# Designing a minibinder for a Bacillota phosphotransferase system IIB component

Target sequence: MRQSVGQIVQAVGGKENIIAATHCVTRLRFALKDEGKVDKEALENIDIVKGSFSVNGQFQVVIGQGLVDKVYNEMVEMTGIGRATKQDIKDAAEKN

Starting binder: SPAYMRAFLAAAVAVYNGKIPLSSLANAKRTLISILKKTRAGVRKPGKGAYDRKIVRKINRAISRVRKAKTIKEARDIFLDVDFD

Modelled complex:
């Protein structure tokens, strides 16, 4: 799992590209500085990633129920980003 | 992971990637609402423990918003952003 989480962070452009991140039941939800840095092919090759898409100012990575919470916790620990709410992500996306 | 969540997410990925085409606003509404109604039907299975009125309300709101959408992109974005918590 830790290796796959590190691959996700790299594929979204590294921790410095992440303004904020949260999750819902099935997805990681990112506000990114530059979505052009996303490596979609790398994401598709990560075993726990089921898909990804950009919607409503968020970049979303589909993980699935039962795993997404553990993936988010590992990412927060690995990167040191603060935990965020869905509203925080909306606010970050609007201001960026 | 409930079967309705897996089915919805597979459909969302397919819509985003163009494997389920949205060829006009009318077609987009029909297609996306049909998927949402199928997802809602899965939530309503009695006695399986997964029924949640909050999830049904979220799906109903999404159906209403898709029905009112004025562009294909608006309808698609409402649909893609549906969540289950």
């Amino acid at each position: 799992m830790r290796q796959s989480v590190g691959q996700i962070v790299q594929a979204v452009g590294g921790k410095e590209n992440i303004i904020a991140a949260t999750h819902c039941v099935t997805r990681l939800r990112f506000a990114l500085k530059d979505e052009g840095k996303v490596d979609k092919e790398a994401l598709e090759n990560i075993d726990i990633v089921k898909g990804s898409f950009s919607v409503n100012g968020q970049f979303q990575v589909v993980i699935g129920q039962g795993l997404v919470d553990k993936v988010y916790n590992e990412m927060v620990e690995m990167t040191g980003i603060g935990r965020a709410t869905k509203q925080d992500i909306k606010d970050a996306a609007e201001k960026n | 992971s409930p079967a309705y969540m897996r089915a919805f997410l597979a459909a969302a990925v397919a819509v985003y990637n163009g494997k389920i085409p949205l060829s006009s606003l009318a077609n987009a509404k029909r297609t996306l609402i049909s998927i949402l109604k199928k997802t809602r039907a899965g939530v309503r299975k009695p006695g399986k423990g997964a029924y949640d009125r909050k999830i049904v309300r979220k799906i109903n709101r999404a159906i209403s918003r898709v029905r009112k959408a004025k562009t294909i992109k608006e309808a698609r974005d409402i649909f893609l952003d549906v969540d289950f918590d």

All structures and binding outcomes here come from computation, not measurement.

## The target's strands and Arg29

What does V13I + D81E do to the starting binder? Predicted binding is improved. The binder's larger Ile13 rests against target Lys50, Gly51 and Phe53, which valine only grazed. Its Glu81 keeps aspartate's salt bridge to target Arg29 and hydrogen bonds to Asn56 and Gln60, and adds packing against Val55 and Asn56. Either mutation could be responsible. Both carry forward in the parent, the best design so far, on which each step builds and against which it is judged.

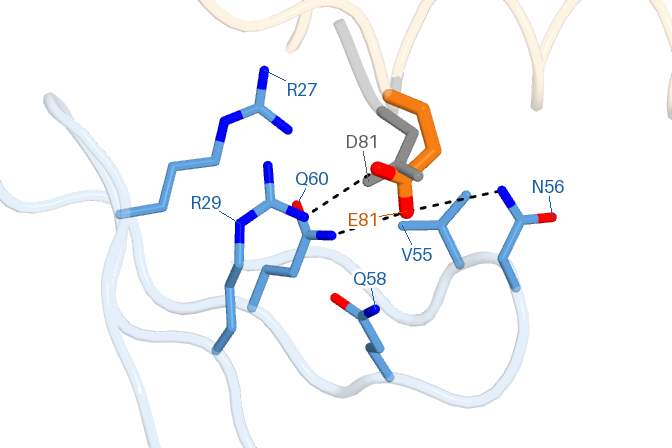
D81E near target Arg29, Asn56 and Gln60, with the old side chain gray, the new one orange and target residues blue. The close-ups each come from a single predicted structure, whose polar contacts are dashed; the discussion ignores those that don't recur across predictions.

How does I13K fare? Predicted affinity is much lower. Lysine hydrogen-bonds to the backbone of target Lys50 but gives up isoleucine's packing. This patch probably prefers a nonpolar partner, especially over a positive charge beside Lys50.

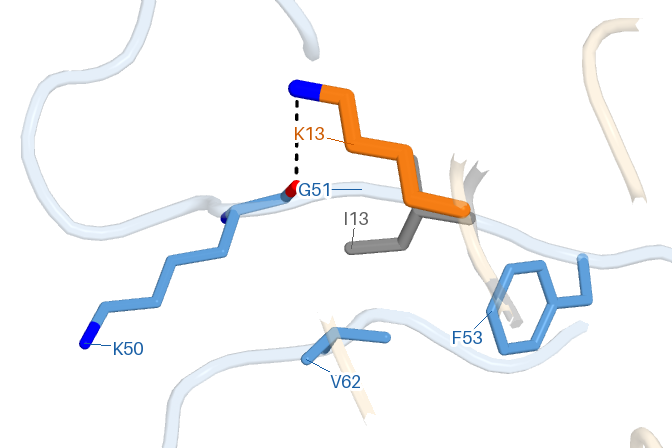
I13K with target Lys50, Gly51, Phe53 and Val62.

What happens with D83Q in the binder's tail? It is expected to hurt badly. Asp83 forms salt bridges with target Arg29 and Lys86, whereas neutral glutamine only lies against Cys24. The missing charge is the likely cause.

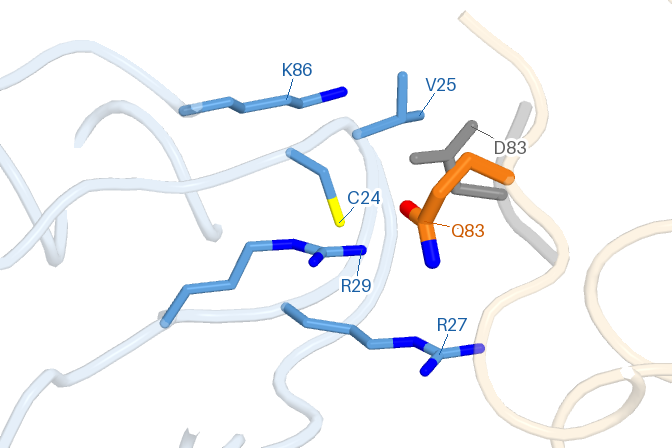
D83Q with target Cys24, Arg29 and Lys86.

## Binder helices 1 and 4

What comes of L9V + A12Y? Predicted binding is greatly reduced. In the parent, Leu9 touches target Thr26 and Val62, and Ala12 sits against Phe53. Tyrosine may be too bulky there, but the variant cannot be placed reliably, so the cause remains uncertain.

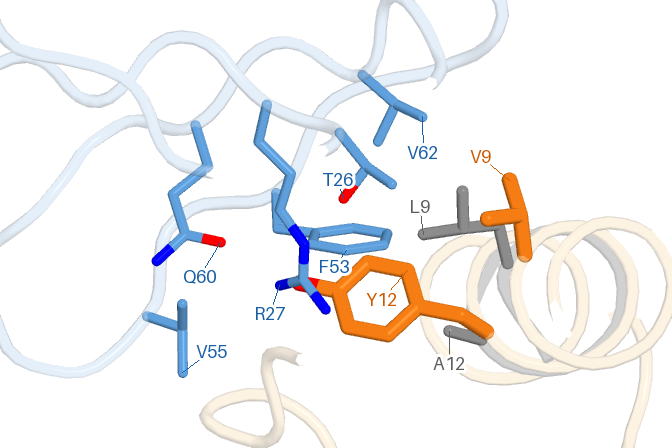
L9V + A12Y laid onto the parent's pose, with target Thr26, Phe53 and Val62.

And L80F, in helix 4? Predicted affinity falls sharply. Like leucine, the binder's Phe80 contacts target Phe53 and Val55 and hydrogen-bonds through its backbone to Arg27. However, neighboring Glu81 loses its hold on target Arg29, Val55 and Gln60, suggesting that the larger ring shifts this end of the helix.

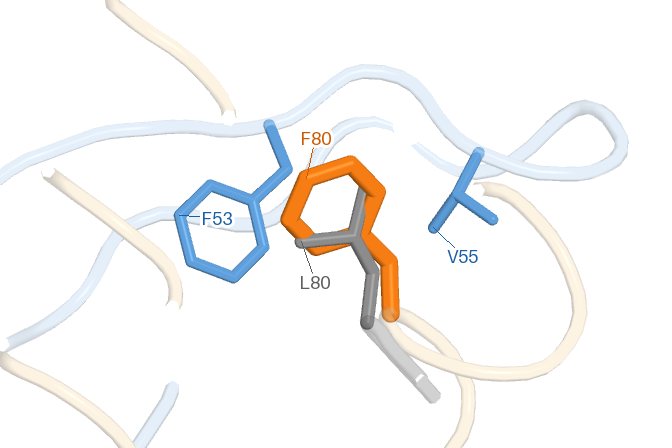
L80F with target Phe53 and Val55.

Where does S1E + I13A lead? To much lower predicted affinity. The binder's Ser1 only brushed target Gln65; Glu1 lies against it, hydrogen-bonds to its backbone and forms a salt bridge with Lys50. Meanwhile, Ala13 hardly reaches target Lys50 and Phe53. Lost isoleucine packing plausibly outweighs the new bonds, though the mutations are not tested separately.

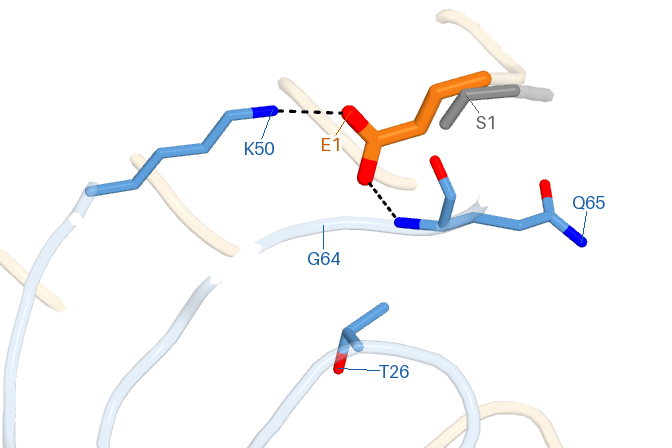
S1E with target Lys50 and Gln65.

What is the effect of L9H + E81I? The pair is expected to hurt considerably. The binder's His9 keeps leucine's packing and adds hydrogen bonds to target Thr26 and Arg27, while Tyr16 gains one to target Lys40. Ile81, however, touches only target Val55. Losing glutamate's bonds to Arg29, Asn56 and Gln60 is the likelier explanation.

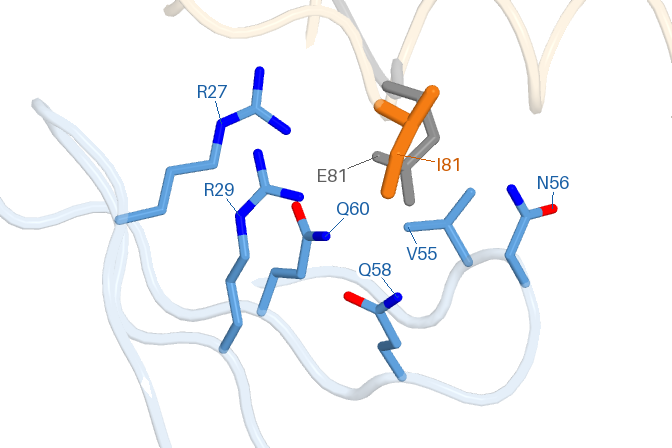
E81I with target Arg29, Val55, Asn56 and Gln60.

How about M5F + L80K? Predicted binding is far weaker, and no dependable bound arrangement emerges. The parent's Met5 lies against target Val25 and Gln65, and its Leu80 against Phe53 and Val55. A rigid ring at the first site or a charge at the second could spoil the fit.

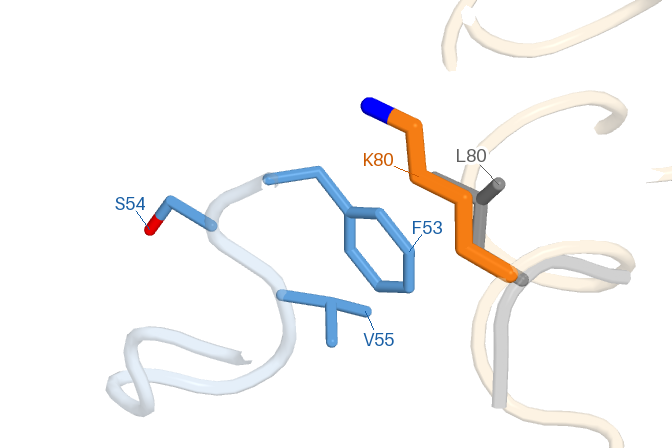
L80K with target Phe53, Ser54 and Val55.

## Around target Thr26 and Arg27

What does L9D do? Predicted affinity is higher, and Asp9 joins the parent. It still touches target Val62, but replaces leucine's packing against Thr26 with a hydrogen bond and adds a salt bridge to Arg27. Charge pairing probably explains the gain, which comes even though binder Lys58 now sits near the like-charged target Lys86.

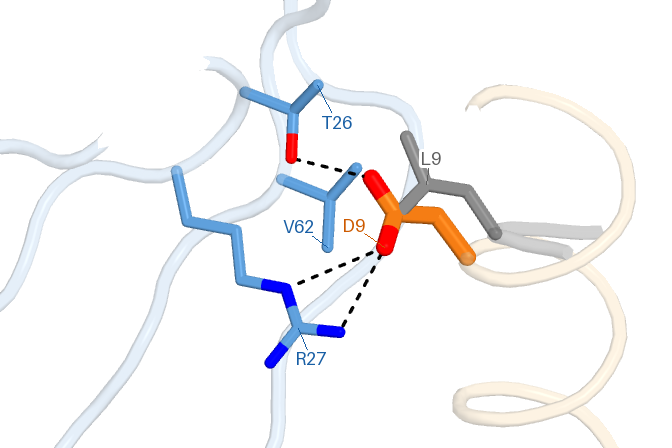
L9D with target Thr26, Arg27 and Val62.

What follows from D9T + A12S? Predicted binding is strongly reduced. The binder's Thr9 loses both of aspartate's bonds and only skims target Thr26 and Val62. Ser12 gives up alanine's contact with target Phe53, and Ile13 loses touch with Gly51 and Val62. Helix 1 appears to loosen, through either mutation or both.

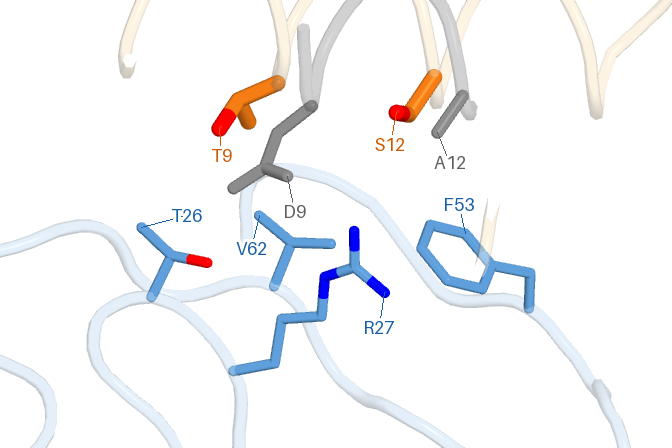
D9T + A12S with target Thr26, Arg27, Phe53 and Val62.

## Around target Val55 and Asn56

How does F8Q + D77K compare? Predicted affinity is lower. The binder's Phe8 had slight contact with target Arg27, and Gln8 has no lasting partner. Lys77 trades aspartate's packing against target Val55 for a hydrogen bond to Asn56, while Glu81 loses its bonds to Arg29 and Gln60. The new positive charge may divert that glutamate, though F8Q could also contribute.

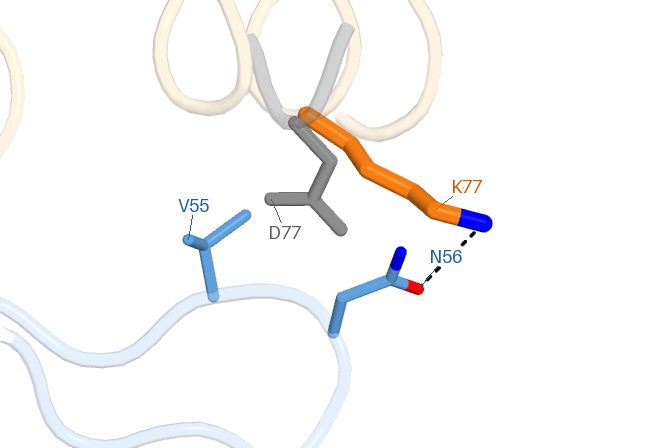
D77K with target Val55 and Asn56.

And D77E + E81R? Predicted binding drops steeply. The binder's Glu77 largely lets go of target Val55. Arg81 lies against Val55 and Asn56 but lacks glutamate's bonds to Arg29 and Gln60, and binder Val82 loses its backbone hydrogen bond to target Arg27. Reversing the charge near Arg29 is a plausible cause.

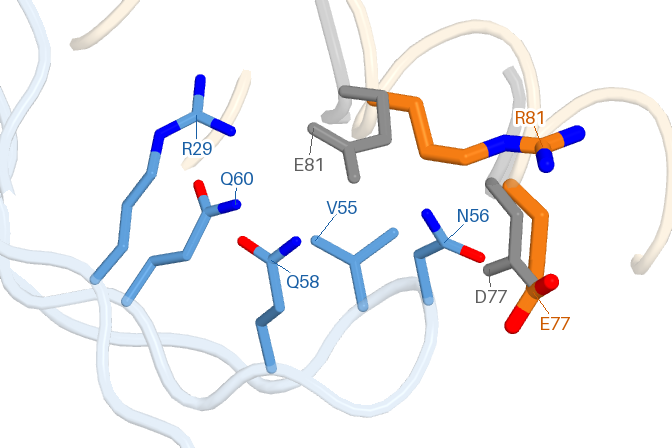
D77E + E81R with target Arg29, Val55, Asn56 and Gln60.

## The binder's tail and middle helices

What results from Y16R + D83N? Predicted binding is reduced. The binder's Arg16 preserves tyrosine's contact with target Phe53 and its hydrogen bond to the Ser54 backbone. Asn83 still touches target Cys24, but offers a hydrogen bond to Lys86 in place of two salt bridges. Binder Glu81 and Val82 also lose hydrogen bonds, so suspicion falls mainly on the tail.

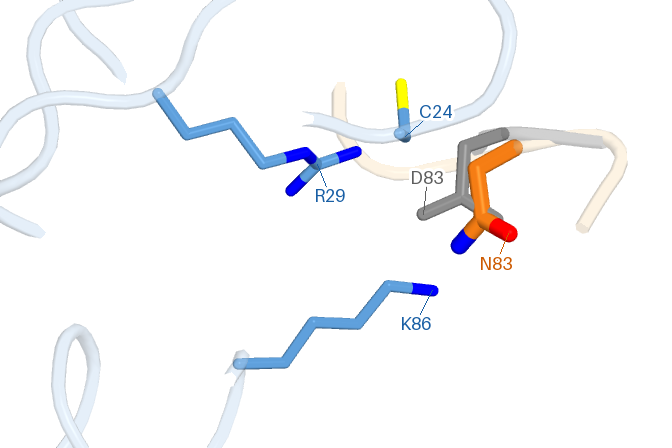
D83N with target Cys24, Arg29 and Lys86.

What does D83Q do in the present parent? Predicted affinity is again much lower. Glutamine touches target Cys24 and Arg29 but forms neither salt bridge. Binder Phe84 gains a backbone hydrogen bond with target Val25, while Asp85 loses its own and its packing against Cys24 and Lys86. The tail seems to rely on the charge at 83.

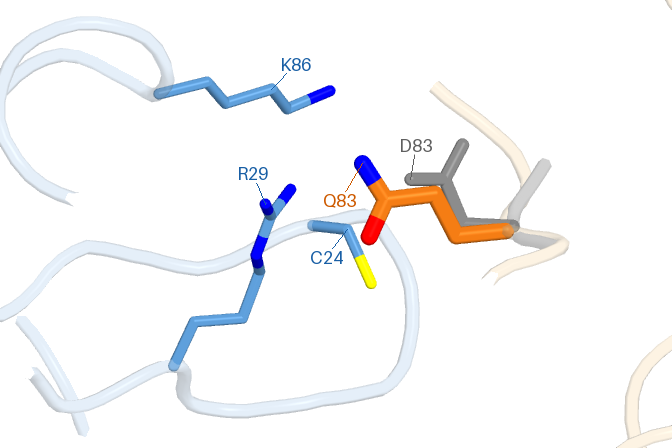
D83Q with target Cys24, Arg29 and Lys86.

What about P46H + D52H, in helices 2 and 3? Predicted binding is improved, and both mutations are kept. Neither binder position has a lasting target contact, before or after. Binder Lys58 is no longer close to target Lys86, which may ease repulsion, but the contacts do not clearly explain the gain.

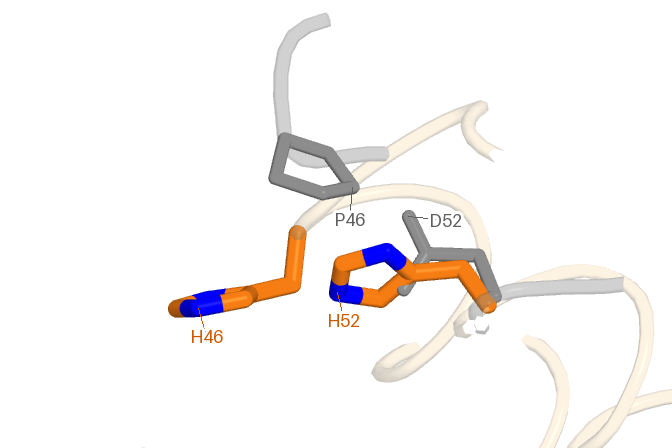
P46H + D52H, with the old binder laid onto the new pose and no target residue close enough to draw.

How does D85Q turn out? It is expected to hurt. The binder's Gln85 lies against target Cys24 and Val25, but lacks aspartate's salt bridge to Lys86 and hydrogen bond to the Val25 backbone. Binder Lys58 also returns near target Lys86, so this corner probably favors a negative charge.

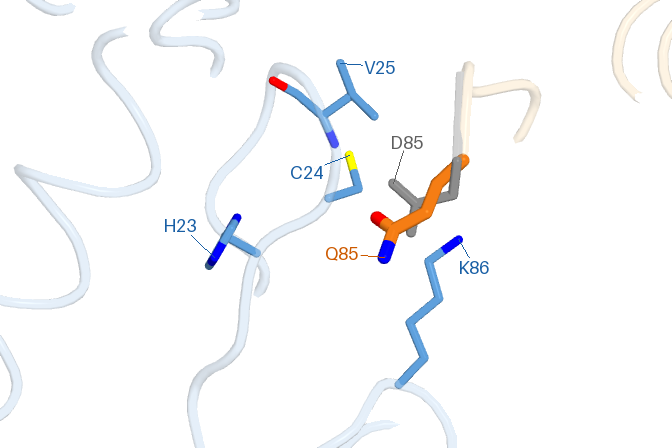
D85Q with target Cys24, Val25 and Lys86.

## What this target wants

The best design carries L9D + V13I + P46H + D52H + D81E. Its predicted binding is greatly improved over the start, and its interface is modelled with confidence.

Final binder: SPAYMRAFDAAAIAVYNGKIPLSSLANAKRTLISILKKTRAGVRKHGKGAYHRKIVRKINRAISRVRKAKTIKEARDIFLEVDFD

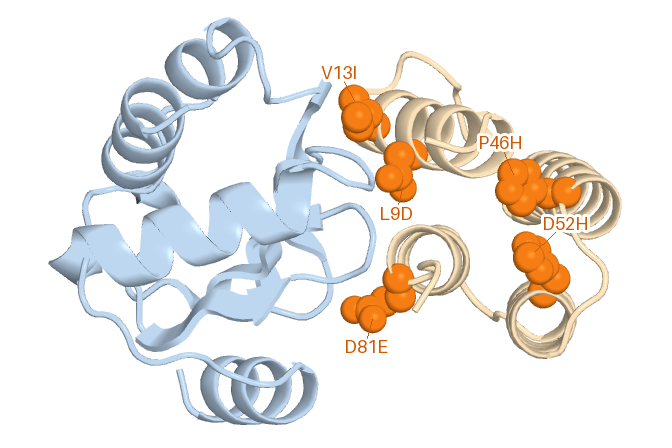
The final complex, with the target pale blue, the binder pale orange and side chains that differ from the start as orange spheres.

The predictions favor acidic binder residues facing the target's positive charges: Asp9 for Arg27, Asp83 for Arg29 and Lys86, and Asp85 for Lys86. Neutral amides at 83 or 85 are expected to hurt. An acid also seems preferable at binder position 81, although Glu81 retains only its hydrogen bond to target Asn56 in the final model.

Around target Phe53 and Val55, the predictions favor well-fitted nonpolar side chains, namely the binder's Ile13 and Leu80, alongside Ala12 and Tyr16. Binder Met5 covers target Val25, Thr26 and Gln65, and the backbone at binder positions 80 and 82 holds target Arg27.

They argue against lysine at binder position 13 and phenylalanine at 80. On the weaker evidence of paired mutations, they also disfavor alanine at 13, replacing Ala12, and positive charges at 77, 80 or 81.